Mutating a minibinder against a four helix bundle protein

The target is a four helix bundle protein from Flavobacteriaceae.

Target sequence: MRDFKKYDVWNLSHKFVLKIYDVTERVPAKEKYQLIPQMQRATYSIPSNFSEGCGRDSDKDFNRFIQICLGSAHELEYFILLAKDLNYISE

Starting binder sequence: DPDEFSESSLIRELLEILAGIIRFINDEEGLRETRERVRASNIEFKEEIEEVIQKRLDELERNQ

Backbone model:
Amino acid sequence: MRDFKKYDVWNLSHKFVLKIYDVTERVPAKEKYQLIPQMQRATYSIPSNFSEGCGRDSDKDFNRFIQICLGSAHELEYFILLAKDLNYISE
Amino acid sequence: DPDEFSESSLIRELLEILAGIIRFINDEEGLRETRERVRASNIEFKEEIEEVIQKRLDELERNQ
């Protein structure tokens, strides 16, 4: 089994989760139950599903969780664009 | 106000994370499926991700 904590990509994604939590502090309180939790969830899904994949024995199962990571990244890209278009963050 | 919280900065970091994740795909069929999903997507850095995927495919083929 893979030890996810040894991978640079996991550590980079974990730090990115912490950064997104800081970013969402700049988002207005009206988004408290809307955009904020959606951004945070999409972001932490990346290291969470990577670590879940690392616990799997087969490459096929590992790839399935990697596909979930990619889907979460696409979702997060949209949320970042939306936050910019709503003037919550700069371009 | 830090540049690291801008759309462009966040997207660049996300791209770096994606590139790192793609390097863990050891299944050529799965990697080609990922490439097709990226090609069908509207992600802003599509070409950069496709290049990372192609480089990974080349690495796997070289090790055969």
């Amino acid at each position: 089994m893979r030890d996810f904590k040894k991978y640079d990509v996991w550590n980079l994604s974990h730090k990115f989760v912490l950064k997104i939590y800081d970013v969402t502090e700049r988002v207005p309180a009206k988004e408290k139950y809307q955009l904020i939790p959606q951004m945070q969830r999409a972001t932490y899904s990346i290291p969470s599903n990577f670590s879940e994949g690392c616990g799997r024995d087969s490459d096929k199962d590992f790839n399935r969780f990697i596909q979930i990571c990619l889907g979460s990244a696409h979702e997060l890209e949209y949320f970042i664009l939306l936050a910019k278009d709503l003037n919550y963050i700069s371009e | 106000d830090p540049d690291e919280f801008s759309e462009s900065s966040l997207i660049r970091e996300l791209l770096e994370i994606l590139a790192g994740i793609i390097r863990f795909i050891n299944d050529e069929e799965g990697l080609r499926e990922t490439r097709e999903r990226v090609r069908a997507s509207n992600i802003e850095f599509k070409e950069e991700i496709e290049e990372v995927i192609q480089k990974r495919l080349d690495e796997l083929e070289r090790n055969q």

All structures and binding effects here are predictions from computer models, not measurements.

1. The first design makes S6N in a binder loop, where serine only grazes target I89, S90 and E91. Computed binding is essentially unchanged. Asparagine rests against S90 and E91 to no evident benefit, and the starting design remains the incumbent.

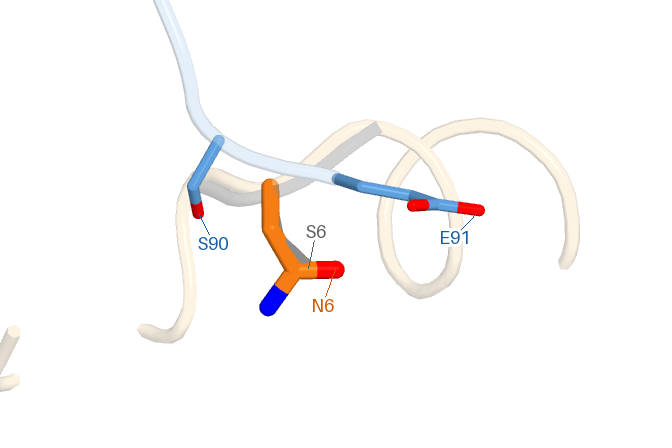
S6N beside target S90 and E91, with the old side chain in gray, the new one in orange and target residues in blue. Each close-up shows one of several predicted models, with close polar atoms joined by dashes; a bond that most other predictions lack is treated as absent in the text.

2. F24V shrinks a residue in the binder's first helix that lies against target Y7, V9, F50 and F62. Computed binding goes up, and this design becomes the incumbent. Valine gives up V9 but still reaches all three aromatic residues, so a compact hydrophobic group may fit among them more comfortably than another ring.

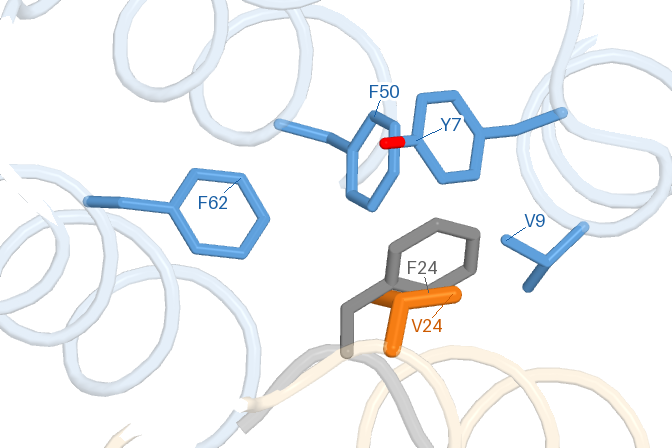
F24V with target Y7, V9, F50 and F62.

3. F5G removes a loop side chain that covers target K19, D22, V23 and R26. Computed binding holds steady, and the incumbent stays. Glycine merely brushes V23, R26 and I89, suggesting that the ring contributes less than its contacts imply.

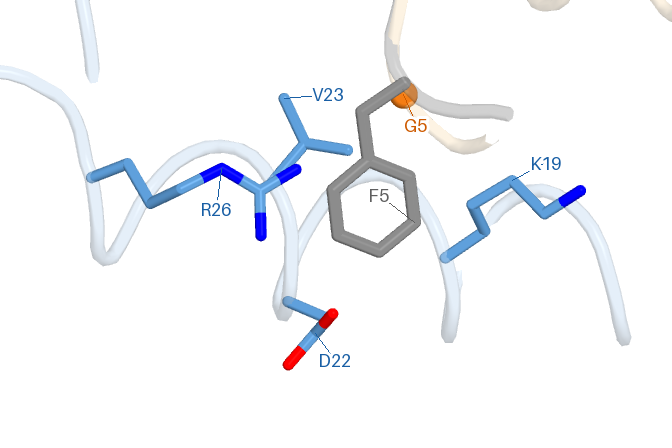
F5G with target K19, D22, V23 and R26.

4. L14K and I17S alter the first helix, where L14 touches target F16, A73, L76 and E77, and I17 touches target L12, S13 and F16. The pair is predicted to destabilize the complex severely and is discarded. Lysine forms a salt bridge with E77 but loses L76, while serine hardly reaches the target. Polar groups probably suit this largely hydrophobic surface poorly, though either mutation could be responsible.

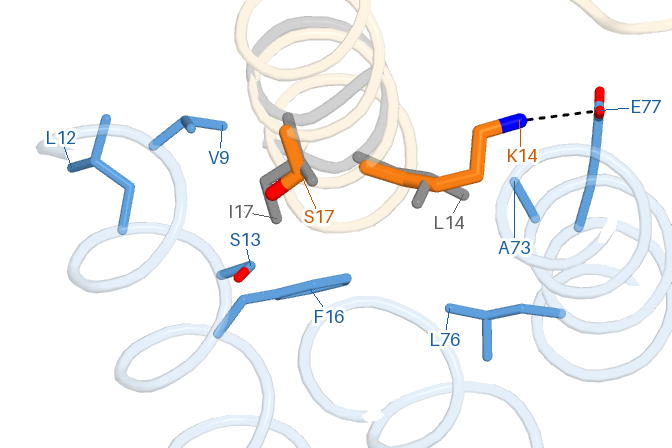
L14K and I17S with target V9, L12, S13, F16, A73, L76 and E77.

5. S6G trims the loop serine lying loosely beside target I89, S90 and E91. With no real change in computed binding, the incumbent stands. Glycine remains just as peripheral, while binder E7 gains a backbone hydrogen bond to target E91.

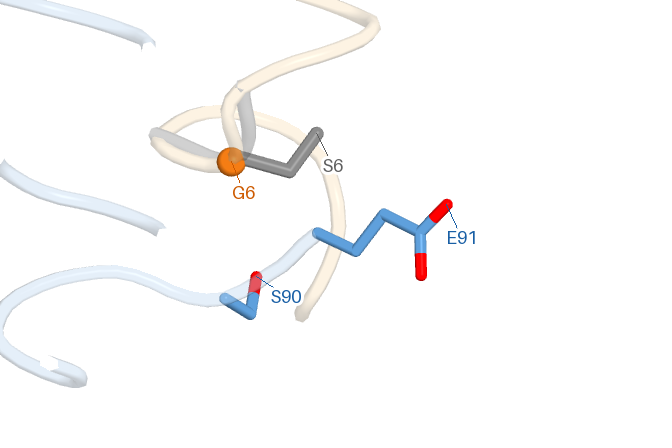
S6G beside target S90 and E91.

6. I11T changes a first-helix residue resting on target E77 and I80, and F45Y changes a loop residue skimming E77. Computed binding stays level, so neither is kept. Threonine only brushes I80 and tyrosine makes no lasting contact, so these interactions appear dispensable.

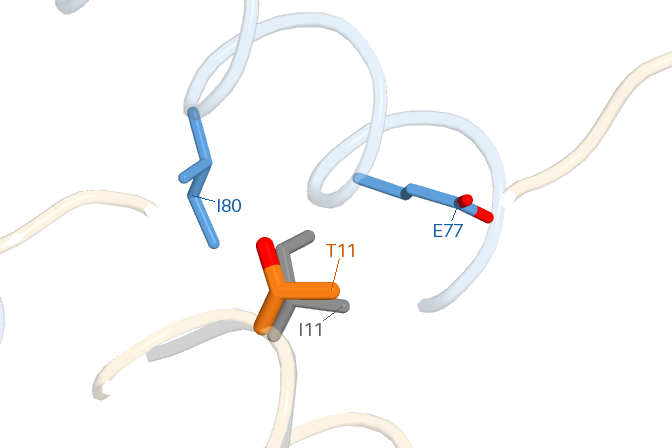
I11T with target E77 and I80.

7. E44D shortens a loop residue whose backbone hydrogen-bonds to target E77, placing two negative charges close together. The predicted effect is negligible, and the mutation is dropped. Aspartate settles against E77 but preserves both the bond and the potential repulsion, which may explain why little changes.

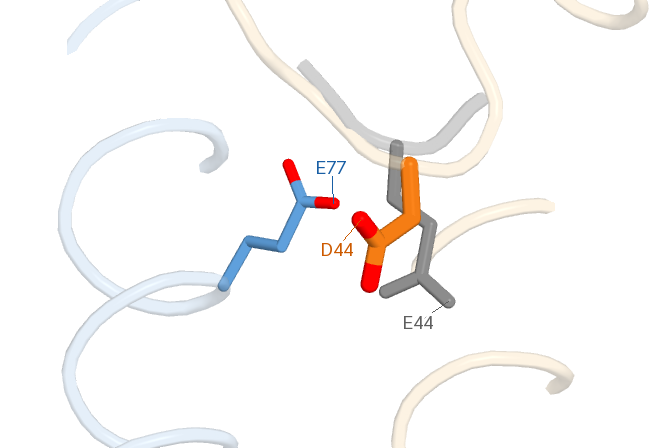
E44D beside target E77.

8. Two loop residues change in E4D and N42L: E4 forms a salt bridge with target K19, while N42 has no consistent partner. Computed binding barely moves, leaving the incumbent in place. The shorter aspartate loses the bridge and leucine only grazes target E77, so that bridge seems to matter little.

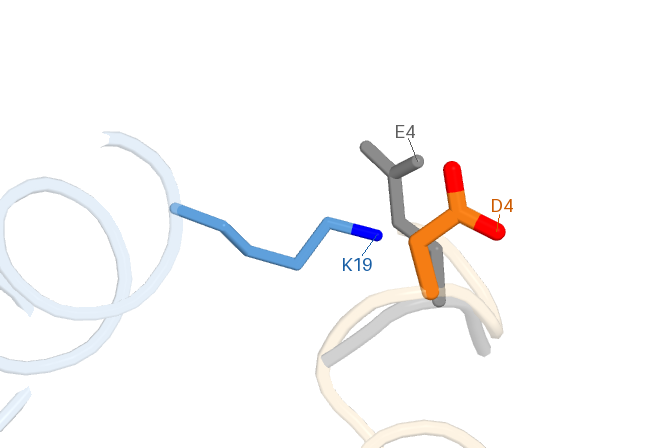
E4D beside target K19.

9. E13F replaces a first-helix glutamate that lies on target F16 and forms a salt bridge with K19. It comes with I17N, at the isoleucine touching target L12, S13 and F16. Computed binding goes down, and both are rejected. Phenylalanine still touches F16 and K19 but cannot pair charges, while asparagine hydrogen-bonds to the S13 backbone and loses L12. That bond may be poor compensation for hydrophobic packing, although the two effects cannot be separated.

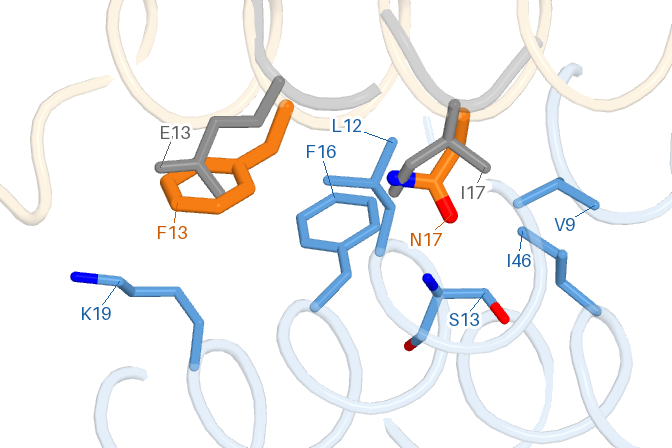
I17N and E13F with target V9, L12, S13, F16, K19 and I46.

10. This design combines E7W and E13D. Binder E7, early in the first helix, contacts target I80, K84 and E91, with a salt bridge to K84 and a backbone hydrogen bond to S90; E13 meets target F16 and K19. The complex is predicted to be about as stable as before, and neither is retained. Tryptophan keeps the packing and backbone bond, and aspartate still pairs with K19. Losing the K84 bridge may be offset by removing a negative charge near E91.

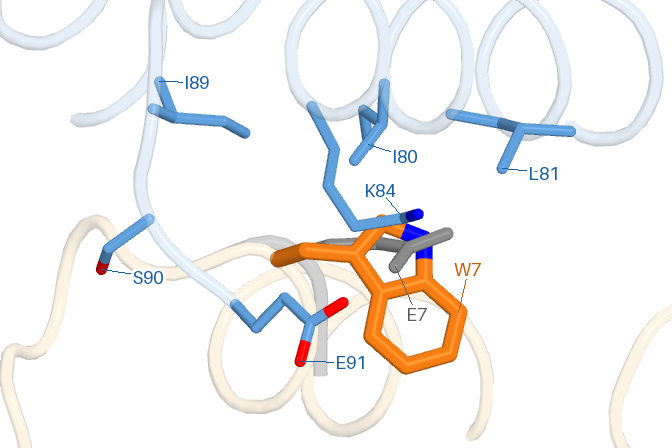
E7W with target I80, L81, K84, I89, S90 and E91.

11. E13L again replaces the glutamate on target F16 and K19, while G30K adds a side chain in the binder's second helix, just within reach of target N63 and Q67. Computed binding is unmoved, as is the incumbent. Leucine covers F16 and K19, and lysine hardly engages. Position 13 apparently manages without its salt bridge, pointing toward I17N as the likelier problem in design 9.

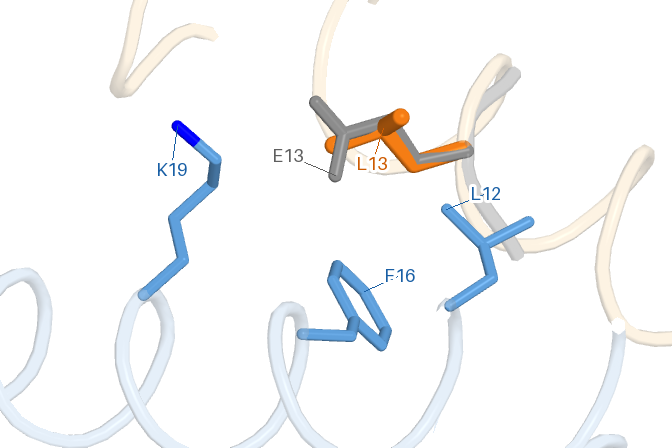
E13L with target L12, F16 and K19.

12. E7M and L10P change the glutamate paired with target K84 and the leucine nestled among target F16, K19, V23 and I80. Computed binding falls sharply, and the design is set aside. Methionine has no stable contact, and proline loses K19 and V23 while picking up E91. Lacking a backbone amide hydrogen, proline may distort the start of the helix, though it is not tested alone.

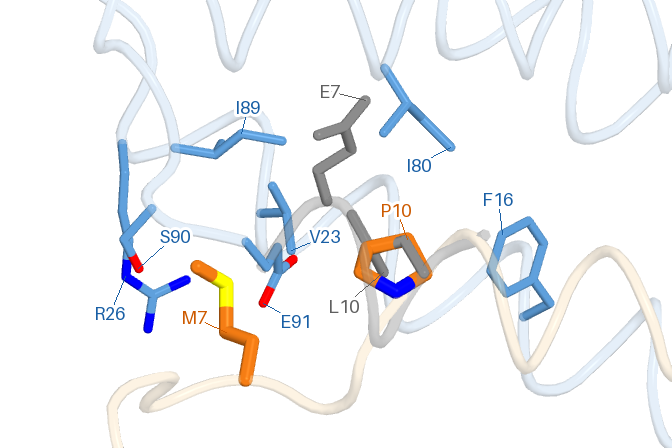
L10P and E7M with target F16, V23, R26, I80, I89, S90 and E91.

13. D3W replaces a loop aspartate paired with target R26, and L14V shortens the leucine on target F16, A73, L76 and E77. The prediction is a tie with the incumbent, which stays. Tryptophan finds no regular partner, while valine retains F16, A73 and L76. A smaller side chain seems acceptable at 14 if it remains hydrophobic.

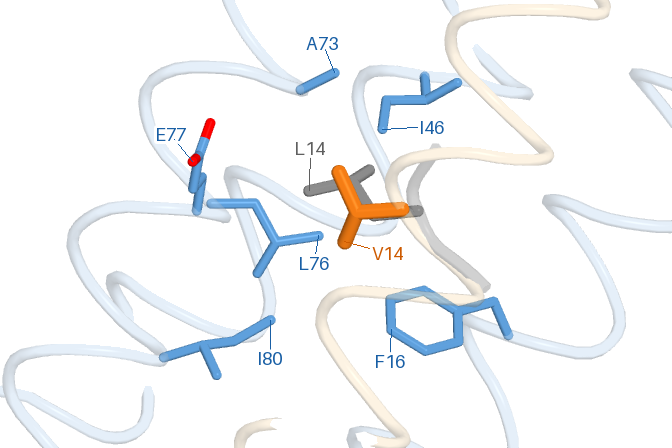
L14V with target F16, I46, A73, L76, E77 and I80.

14. I17T alters the isoleucine on target L12, S13 and F16, and D27Y alters a loop residue at the fringe of target D59, K60 and N63. Computed binding drops steeply, and neither is kept. The binder cannot be placed reliably, so no new contacts can explain the result. A polar residue at 17 again accompanies a loss, but the bulky tyrosine could also contribute.

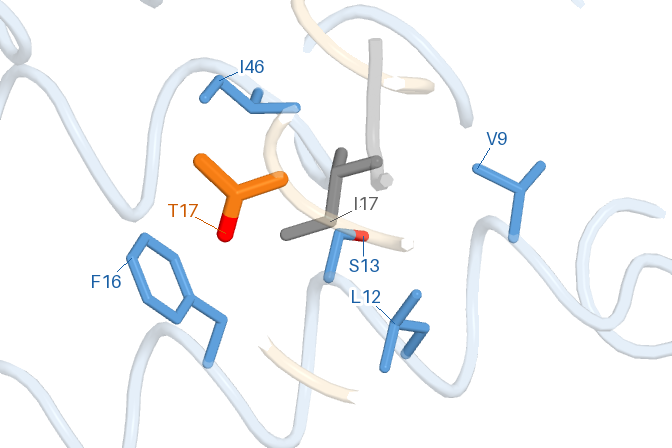
I17T, overlaid on the incumbent's pose, with target V9, L12, S13, F16 and I46.

15. E7Q neutralizes the partner of target K84, and L18F enlarges a first-helix residue touching target L70 and A73. The pair is predicted to leave stability much the same and is not adopted. Glutamine keeps the packing and backbone bond at 7, while phenylalanine extends to target H74. There seems to be room for a ring but no clear reward.

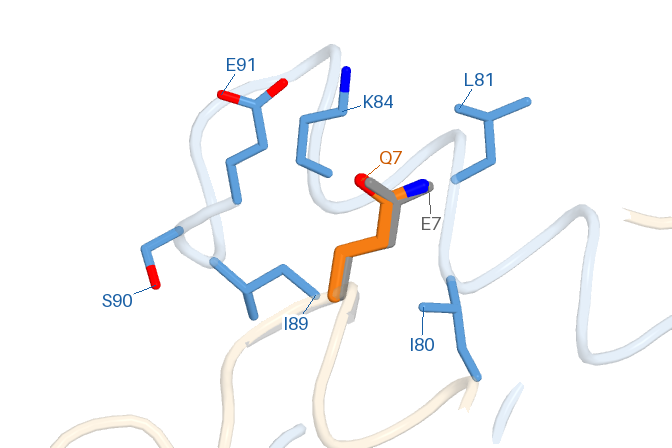
E7Q with target I80, L81, K84, I89, S90 and E91.

16. I21L reshapes a first-helix residue that touches only target I66, and D27T replaces the loop aspartate near target D59, K60 and N63. Together they are predicted to stabilize the complex, giving a new incumbent. Leucine reaches target V9, F50, C69 and L70, and threonine hydrogen-bonds to N63. Branching farther from the backbone may let leucine fill this hydrophobic patch better, and removing a negative charge near D59 could also help.

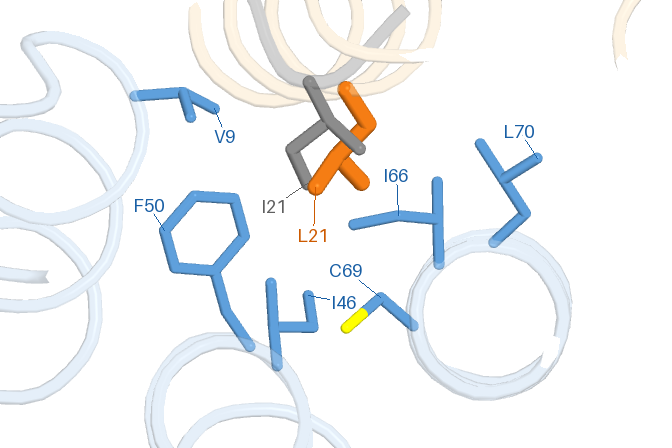
I21L with target V9, I46, F50, I66, C69 and L70.

17. S6G returns on the new incumbent, where serine still only skirts target I89, S90 and E91. Again computed binding is flat, and serine stays. Binder D3 and E7 gain hydrogen bonds to target S90 and E91, respectively, but these appear to add little.

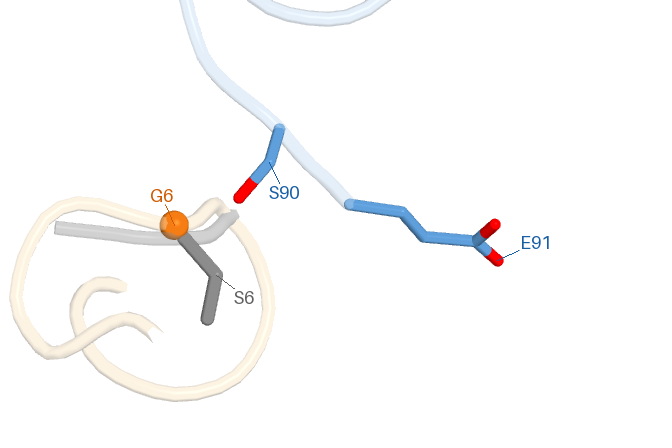
S6G beside target S90 and E91.

18. L10A cuts back the leucine among target F16, K19, V23 and I80. T34N changes a second-helix threonine that hydrogen-bonds to target Q67 and rests on L70. The design is predicted to destabilize the complex and is rejected. Alanine retains only F16 and I80, asparagine loses the hydrogen bond, and binder F5 shifts toward target F16, I20 and I89. The shift may reflect a gap left by leucine, though either mutation could account for the decline.

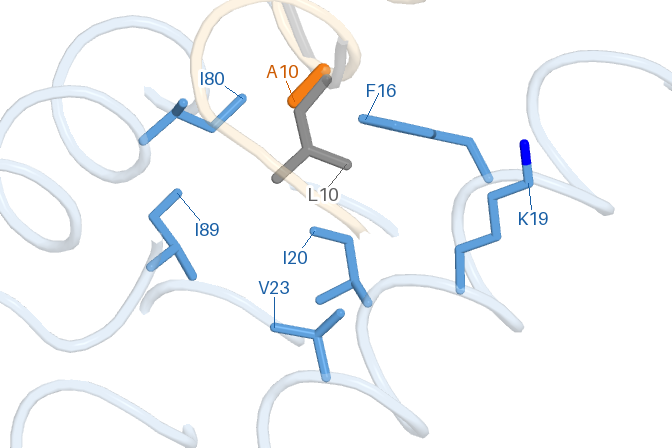
L10A with target F16, K19, I20, V23, I80 and I89.

19. L18I changes a leucine now touching only target A73, and G30S changes the glycine that skims target Q67. Computed binding goes up, and both enter the incumbent. Isoleucine contacts L70 as well as A73, and binder I22 also meets L70. Serine rests on target N63 and hydrogen-bonds to Q67 through a backbone contact. Better hydrophobic packing and the added polar bond could each contribute.

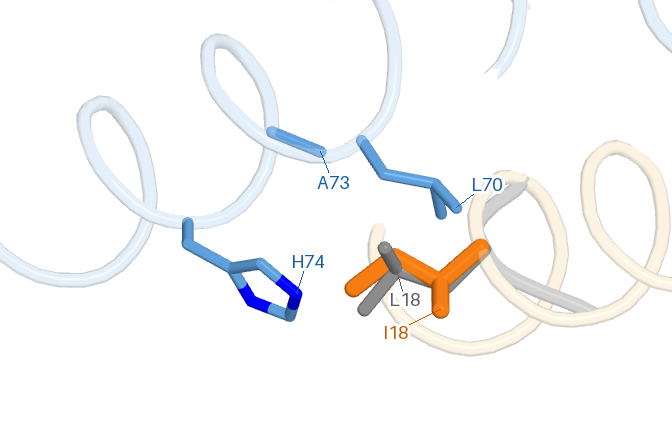
L18I with target L70, A73 and H74.

Design 19 is the best overall. It carries L18I, I21L, F24V, D27T and G30S, and its computed binding is far above that of the starting design.

Final binder sequence: DPDEFSESSLIRELLEIIAGLIRVINTEESLRETRERVRASNIEFKEEIEEVIQKRLDELERNQ

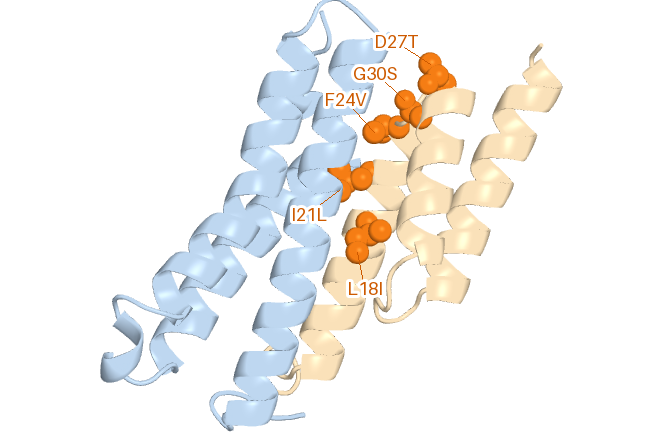
The final complex, with the target in pale blue, the binder in pale orange and side chains that differ from the start as orange spheres.

Against this target, the predictions favor a hydrophobic stripe along the binder's first helix. Binder L10, L14 and I17 surround target F16, with valine also tolerated at 14. Farther along, shape seems to matter more than bulk: isoleucine at 18 meets target L70 and A73, leucine at 21 reaches target V9, F50, I66, C69 and L70, and valine at 24 sits against target Y7, F62 and I66. Of the retained mutations, only F24V is tested alone.

Beside this stripe, the predictions favor small, neutral polar residues, with binder T27, S30 and T34 forming hydrogen bonds to target N63 and Q67. Binder positions 5 and 6 are permissive, and the salt bridges from 3, 4, 7 and 13 each appear dispensable. The changes to avoid, all inferred from paired mutations, are polar residues at 17, lysine at 14, and proline or alanine at 10.